Learning binder design on a Leptospira glyoxalase-like domain protein

The target is a glyoxalase-like domain protein from Leptospira: MIHHIAIATDHPDLLKIFYDRLPGIEFEKDNLLSDGSIRSTWFRCGEALIMIEREEFRKGPQALVFDAKSSDIKKQIEMQLGDKIEDRTEYTIYLRDPDGNRIGYSSYPNPWTTQ

The starting design is a 75-residue minibinder: GYDFPDDAKFTVFSKGKNKVIVVLQPDPETGKLLFFDSFEVPKEDFEDVKEELKEKYPDAEFFDNFKEFMKEYYR

Here is the predicted structure of the unmutated complex.
Amino acid sequence: MIHHIAIATDHPDLLKIFYDRLPGIEFEKDNLLSDGSIRSTWFRCGEALIMIEREEFRKGPQALVFDAKSSDIKKQIEMQLGDKIEDRTEYTIYLRDPDGNRIGYSSYPNPWTTQ
Amino acid sequence: GYDFPDDAKFTVFSKGKNKVIVVLQPDPETGKLLFFDSFEVPKEDFEDVKEELKEKYPDAEFFDNFKEFMKEYYR
């Protein structure tokens, strides 16, 4: 079981705007610097945390892929993100966050269907 | 030229010598604002860019106070 994934960014507010609206992802908390700016902003996907951390550089995983097992979540993904999908396999859809990190949703081992 | 949705909303924050303009679109089902695009402009160009956006998207809301925007829409 993965405890957390960390993503480095030089503008965490922008990633917060994006990640806070992703299907199946819930805002957890902000950790603030003394001037009130975001040091990190955290989101939860199931039991795992996504920790978006302020750095002077951008760095993320090769790909970060979330579970999408139910037909309801797959429909929400298609409706909300459909125009942003860059690639598909039989099981998985892929897109990019505002930093260009590759993210996606997968129904593996079941084929991706929205019927 | 700009190619954003007719129902776009805009906000802006400072990053160094630049402004980052964020373009959002309301979700037709929930009304929640979704990230559409973002881009940077030099601070000295911002007022000209803002006026151009207001001319092309006259009905769009432009939220100048980023902290207030984030509190209202992204608590």
């Amino acid at each position: 079981m993965i405890h957390h994934i960390a993503i480095a960014t030089d503008h965490p507010d922008l990633l917060k705007i994006f990640y806070d609206r992703l299907p199946g992802i819930e805002f957890e908390k902000d950790n603030l610097l003394s001037d009130g700016s975001i040091r990190s902003t955290w989101f939860r996907c199931g039991e795992a945390l996504i920790m978006i951390e302020r750095e002077e550089f951008r760095k993320g995983p090769q790909a970060l892929v979330f579970d999408a097992k139910s037909s309801d979540i797959k429909k929400q993904i298609e409706m909300q993100l459909g125009d942003k999908i860059e690639d598909r396999t039989e099981y998985t859809i892929y897109l990019r966050d505002p930093d260009g990190n590759r993210i996606g949703y997968s129904s593996y081992p079941n084929p991706w269907t929205t019927q | 030229g700009y190619d954003f949705p007719d129902d776009a909303k805009f906000t802006v924050f400072s990053k160094g010598k630049n402004k980052v303009i964020v373009v959002l679109q309301p979700d037709p089902e929930t009304g929640k604002l979704l990230f559409f695009d973002s881009f940077e402009v030099p601070k000295e160009d911002f007022e000209d860019v803002k006026e151009e956006l207001k001319e092309k998207y006259p009905d769009a809301e432009f939220f100048d106070n980023f902290k207030e925007f984030m509190k209202e829409y992204y608590r």

All structures here are computer models, and every outcome is predicted from them rather than measured.

Q: What does F35D/Y74E/R75W do to the starting design? Binder F35 rests against target L14, I17, F18 and P98. Binder Y74 lies against target I17, D20 and R21 and has a backbone hydrogen bond to K16, while binder R75 grazes target F27.

A: The swaps are predicted to weaken binding greatly, so the start remains the incumbent, the best design so far. The variant finds no reliable placement. Putting charged carboxylates where rings covered hydrophobic surface is probably costly, though no single swap can be blamed.

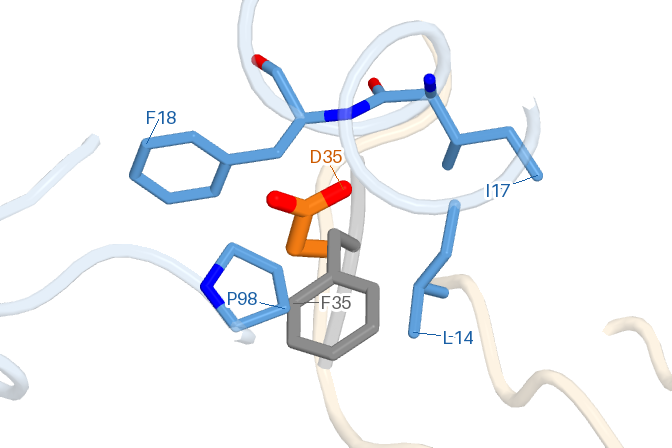
F35D overlaid on the earlier pose, with the old side chain gray, the new one orange, and target L14, I17, F18 and P98 blue. These views use one predicted model apiece and draw its polar contacts as dashes; the discussion ignores those that don't recur across predictions.

Q: What about L33F? Binder L33, on strand 3, makes a backbone hydrogen bond to target R21.

A: It comes out behind in the prediction. F33 loses that bond and only brushes target I17 and R21. Binder D27 and K32 gain salt bridges to target R21 and D20, but other contacts go, including binder F35 with target I17 and binder Y73 with target R21. The rigid ring may unsettle its neighbours.

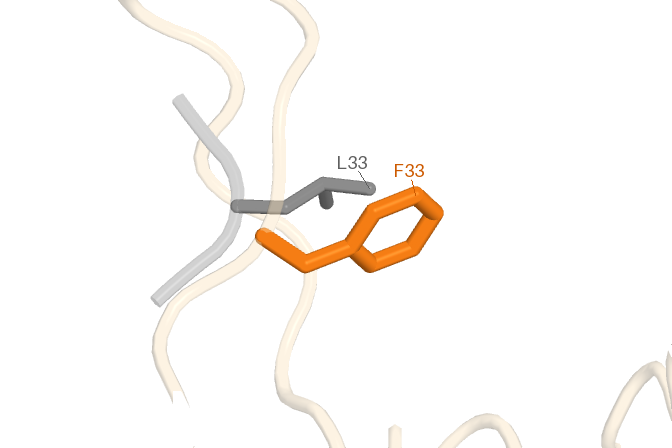
L33F, with no target residue near enough to be drawn.

Q: How does L34E fare? Binder L34, also on strand 3, leans on target R21 and Q80.

A: Predicted binding is much weaker, and no dependable complex emerges. Glutamate might seem a natural partner for arginine, but this position probably needs to cover the hydrocarbon parts of the target side chains.

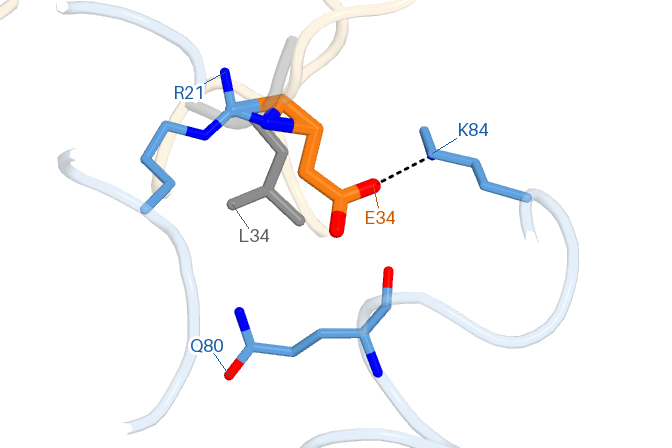
L34E beside target R21, Q80 and K84.

Q: What follows from L33M/L34F/Y74F? All three binder residues meet target R21. L34 also touches target Q80, and Y74, in the terminal loop, reaches target K16, I17 and D20.

A: This step is predicted to strengthen binding and becomes the incumbent. The three positions keep their partners, while binder R75 gains a salt bridge to target D20 and binder E29 leaves target M79. A broader face at 34, a flexible chain at 33 or a less polar ring at 74 could each improve the fit, but their shares are unknown.

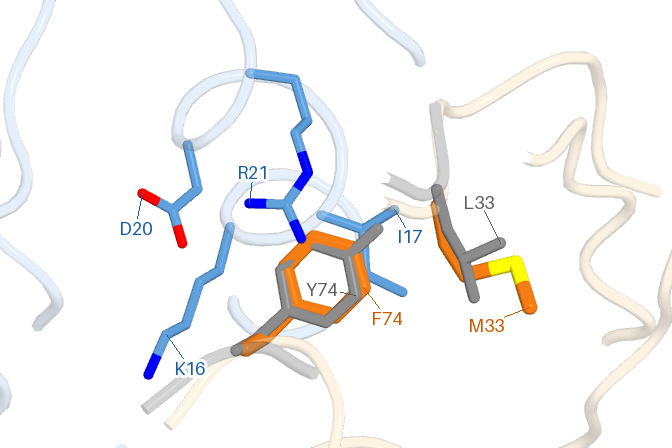
Y74F and L33M with target K16, I17, D20 and R21.

Q: How does F13I/F36Y/S38Q compare? Binder F13, on strand 1, touches target H11 and L14. On strand 3, binder F36 has a backbone hydrogen bond to target K84, and binder S38 touches target L14.

A: It falls far behind in the prediction, with no trustworthy binding arrangement. Removing a ring and lengthening a polar side chain, both beside target L14, may spoil the fit there, although F36Y could also contribute.

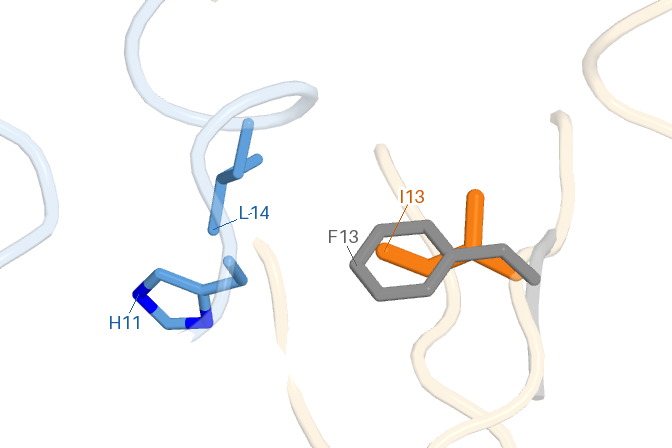
F13I overlaid on the earlier pose, with target H11 and L14.

Q: What happens with F35Y, which adds a hydroxyl to the binder ring lying against target L14, I17, F18 and P98?

A: It comes out ahead in the prediction and is carried forward. Y35 keeps the same partners, while binder R75 loses its salt bridge to target D20 and its contact with F27. Tyrosine preserves the aromatic face that seems to suit this hydrophobic patch, but the contacts do not explain its advantage.

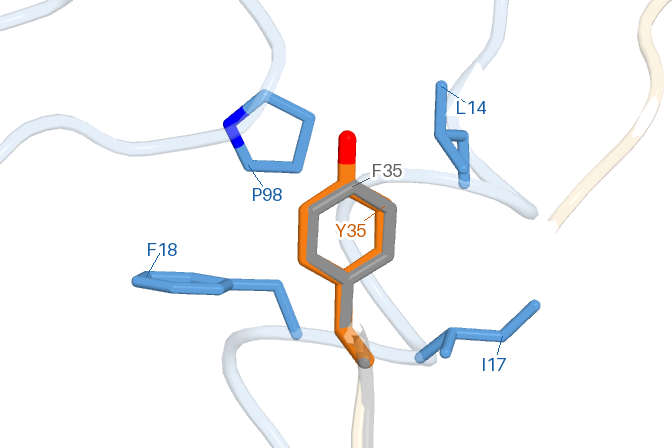
F35Y among target L14, I17, F18 and P98.

Q: What does F66Y/Y73I do on binder helix 2? F66 sits against target D13 and I17, and Y73 has a backbone hydrogen bond to target R21.

A: The pair is predicted to weaken binding sharply. Y66 keeps its partners and adds a hydrogen bond to the backbone of target D13, but I73 makes no lasting contact. Binder F74 moves its backbone bond from target K16 to R21, and binder K32 comes close to that arginine. Losing Y73 and crowding positive charges may outweigh the added bond.

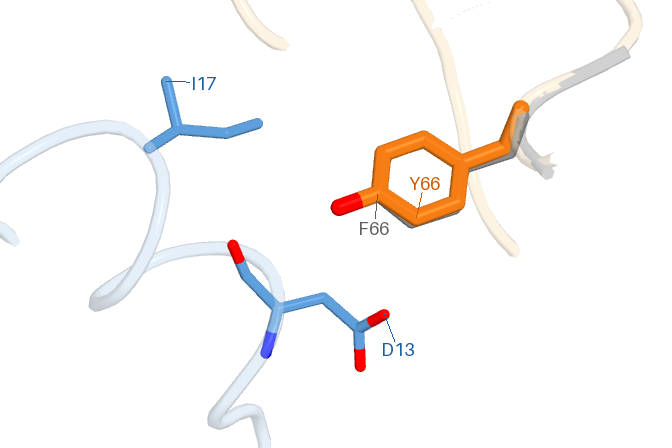
F66Y next to target D13 and I17.

Q: And L24A/K67Y/F74L? Binder L24, on strand 2, just reaches target I17, and binder K67, on helix 2, has no consistent partner. Binder F74 covers target I17, D20 and R21, with a backbone bond to K16.

A: The prediction puts this step far behind, and its position on the target is uncertain. Smaller side chains at 24 and 74 may leave gaps around target I17 or within the binder. The effect of K67Y cannot be separated out.

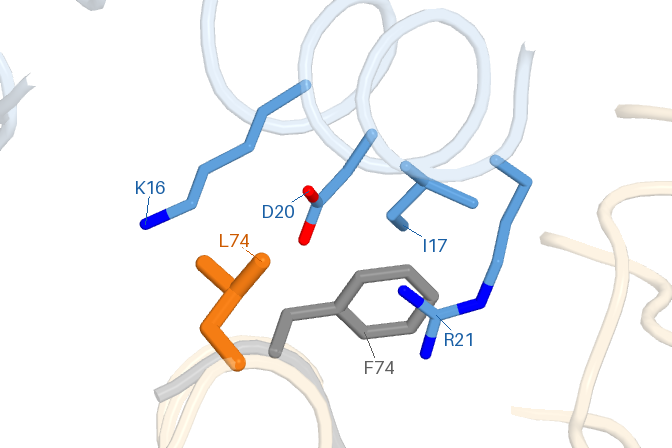
F74L overlaid on the earlier pose, with target K16, I17, D20 and R21.

Q: What comes of F34Y/E40A on strand 3? Binder F34 lies against target R21 and Q80, and binder E40 forms a salt bridge with target R58.

A: Binding is predicted to weaken greatly. The binder shifts, Y34 keeps only target R21, and A40 has no stable partner. Binder Y35 and S38 leave target L14, and binder M70 leaves target K16. Either the added hydroxyl or the missing salt bridge could be behind the shift.

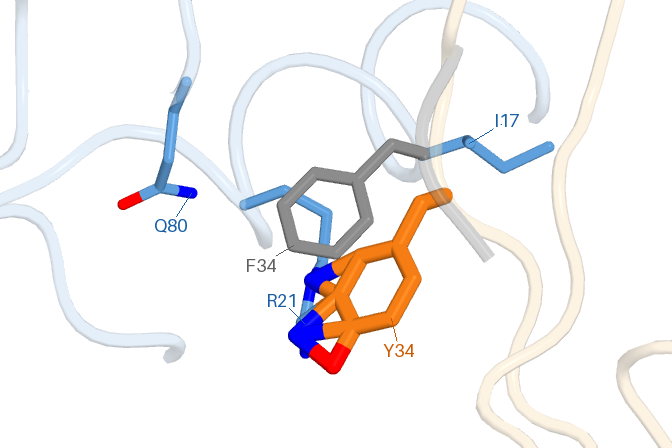
F34Y with target I17, R21 and Q80.

Q: How does K15H/F36Y/M70Y fare? Binder K15, on strand 1, forms a salt bridge with target D10 but sits near the similarly charged R58. Binder F36 has its backbone bond to target K84, and binder M70, on helix 2, touches target K16 and I17.

A: It comes out far behind in the prediction. H15 trades the salt bridge for a hydrogen bond to the backbone of target D10, Y36 adds packing against target K84, and Y70 keeps its partners. Binder F74 loses its bond to target K16. These modest changes do not readily explain so large a drop.

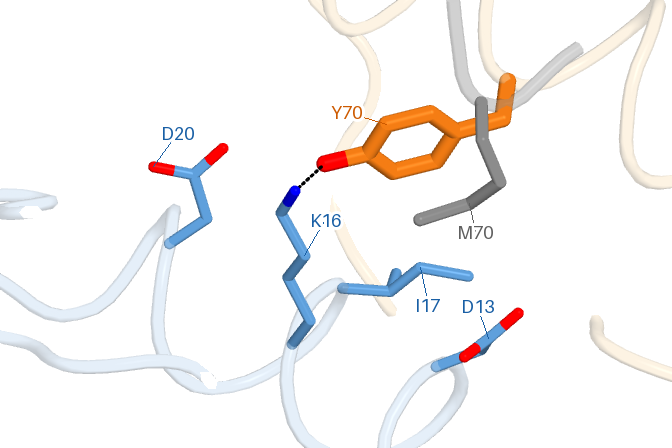
M70Y alongside target D13, K16, I17 and D20.

Q: What about L24P, at the binder position on strand 2 that lightly touches target I17?

A: Predicted binding weakens greatly, and the model cannot place the binder with confidence. Proline lacks the backbone NH that strands use to pair and restricts backbone shape, so the damage is probably to the binder's own sheet.

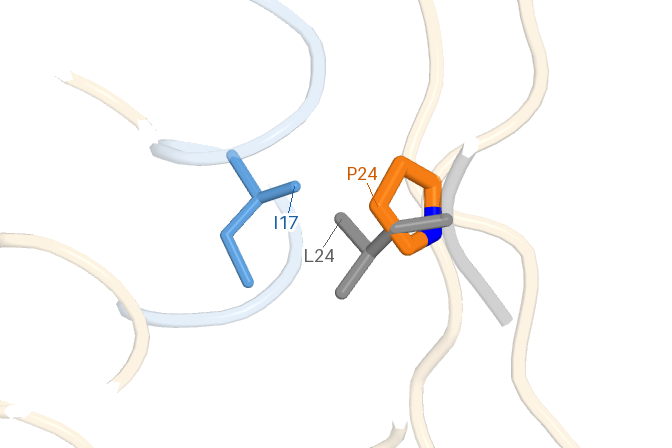
L24P overlaid on the earlier pose, near target I17.

Q: What does F13L/F34W/F36E do? These binder phenylalanines meet target H11 and L14, target R21 and Q80, and target K84, respectively.

A: The variant trails the incumbent by a wide margin in the prediction. L13 loses target L14, while W34 keeps its partners. E36 exchanges the backbone bond for a salt bridge with target K84, but lies near the negative D83. Binder F74 also loses its bond to target K16. Repulsion and lost packing may outweigh the new charge pair.

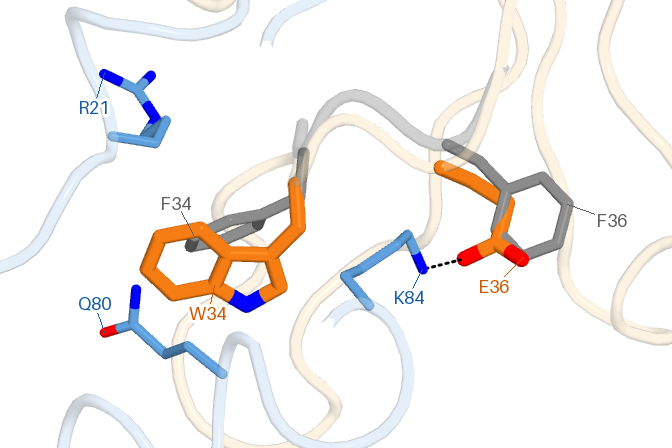
F34W and F36E with target R21, Q80 and K84.

Q: How about M33Y/F36Y? Binder M33 and F36 make backbone hydrogen bonds to target R21 and K84, respectively.

A: This step is predicted to weaken binding greatly. Both bonds survive and Y36 adds packing against target K84, though binder F74 loses its bond to target K16. The contacts leave the size of the drop unexplained. A ring at 33 has now fallen behind twice, and F36Y three times, though always alongside other swaps.

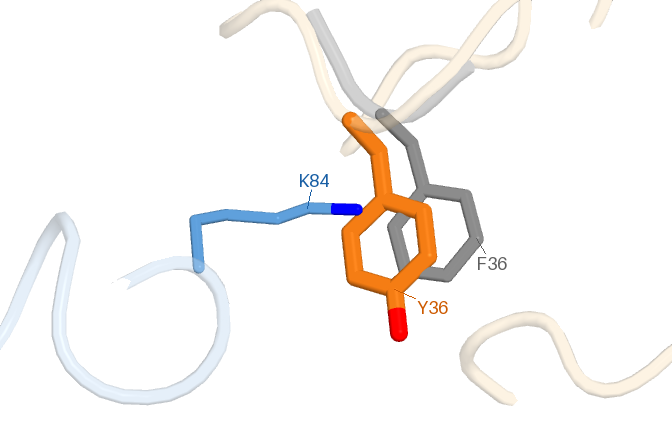
F36Y beside target K84.

Q: What follows from Y73L/F74I? Binder Y73 has a backbone bond to target R21, and binder F74 has one to target K16 while covering I17, D20 and R21.

A: The pair lands far behind in the prediction, without a convincing docked arrangement. Both replacements are hydrophobic, which suggests that this end of the binder also depends on the reach or flatness of a ring.

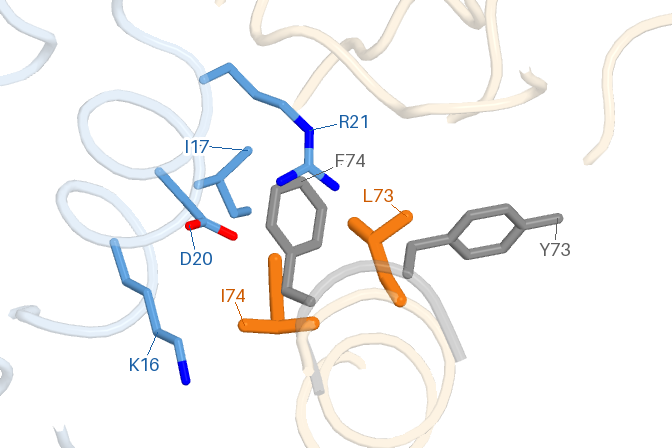
F74I and Y73L with target K16, I17, D20 and R21.

Q: What does F13Y/K15Q do on strand 1? Binder F13 touches target H11 and L14, and binder K15 pairs with target D10 close to R58.

A: It is predicted to strengthen binding and becomes the incumbent. Y13 hydrogen-bonds to target H11 and rests against D13 and L14, while Q15 bonds to the backbone of target D10. Binder V20 now touches target L14, and binder E40 bonds to target H11. Binder Y35 loses target L14, and binder F74 loses its bond to target K16, so that bond appears dispensable. The new hydrogen bonds and relief of repulsion near target R58 may both help, but neither swap is tested alone.

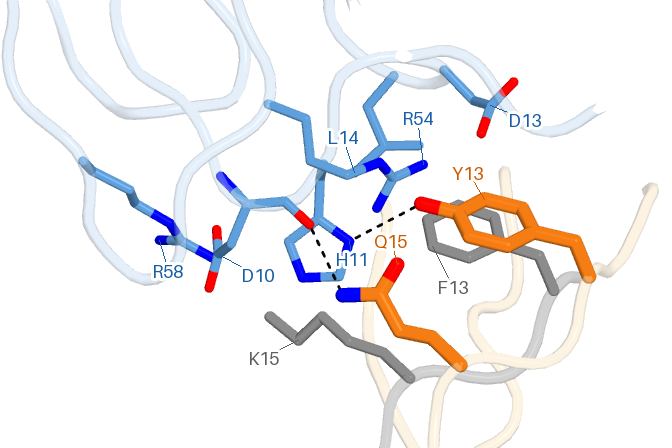
F13Y and K15Q with target D10, H11, D13, L14, R54 and R58.

Q: What happens with Y35A? Binder Y35 now lies against target I17, F18 and P98.

A: It comes out far behind in the prediction, and no reliable complex forms in the model. Alanine's methyl group probably leaves the hydrophobic patch uncovered. As a lone swap, it points directly to the value of the larger side chain.

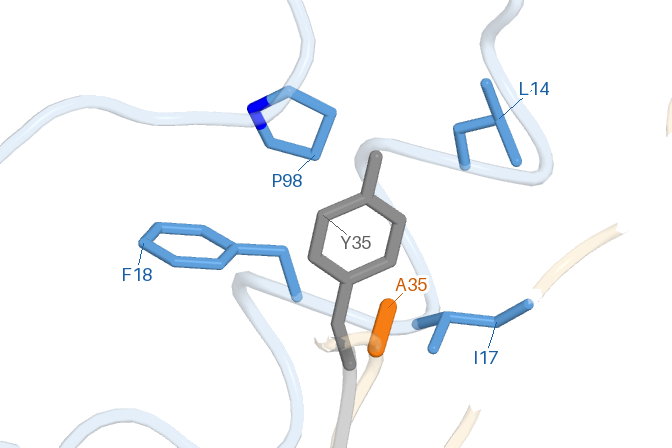
Y35A overlaid on the earlier pose, with target L14, I17, F18 and P98.

Q: How does F74L fare by itself? Binder F74 covers target I17, D20 and R21.

A: It is predicted to weaken binding greatly. L74 retains only target I17, and an added contact between binder Y13 and target H11 does not compensate. Leucine seems too small to span this stretch of the target helix.

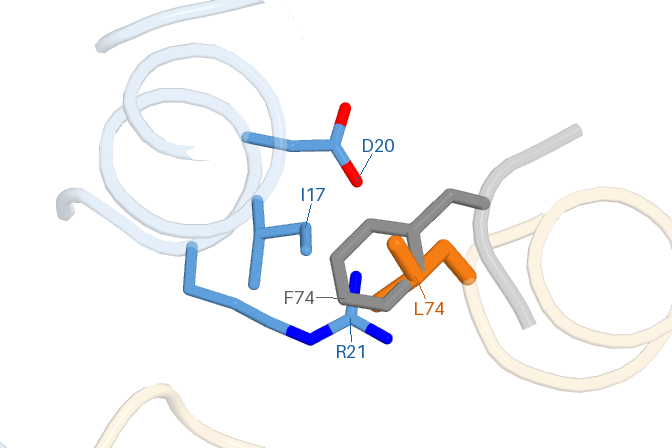
F74L against target I17, D20 and R21.

The best design overall carries F13Y/K15Q/L33M/L34F/F35Y/Y74F and comes out far ahead of the start in the prediction, with a confidently modelled interface: GYDFPDDAKFTVYSQGKNKVIVVLQPDPETGKMFYFDSFEVPKEDFEDVKEELKEKYPDAEFFDNFKEFMKEYFR

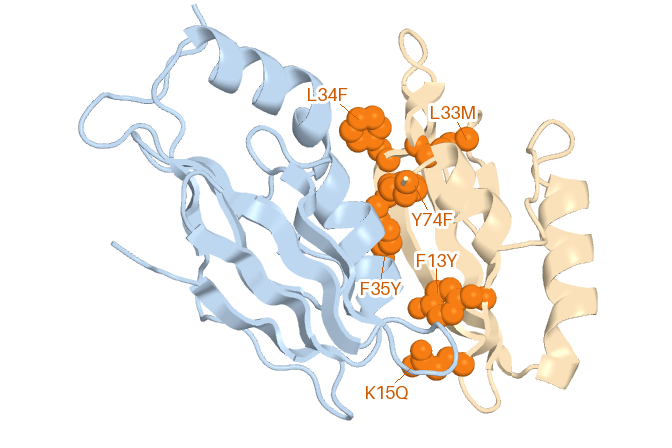
The final complex, with the target pale blue, the binder pale orange, and side chains that differ from the start as orange spheres.

The predictions favor a binder that covers the target helix from D13 to R21 with aromatic side chains. The clearest cases are binder position 35, against target I17, F18 and P98, and position 74, across target I17, D20 and R21. Tyrosine leads phenylalanine at 35, with alanine far behind, and phenylalanine far outperforms leucine at 74.

With less certainty about individual swaps, they favor binder F34 against target R21 and Q80, flanked by M33 and F36 with their backbone bonds to target R21 and K84. Near target D10 and H11, they favor the neutral hydrogen-bonding binder pair Y13 and Q15. The best design also keeps binder F66, M70 and Y73 along the target helix, V20, V22 and S38 against target L14, and E40 beside target H11.

The predictions argue against acidic residues at the binder's main packing positions, smaller side chains at 35 or 74, a ring at 33, and proline at 24. An extra hydrogen bond or salt bridge does not by itself signal a gain: every step that comes out ahead keeps the existing rings at the interface.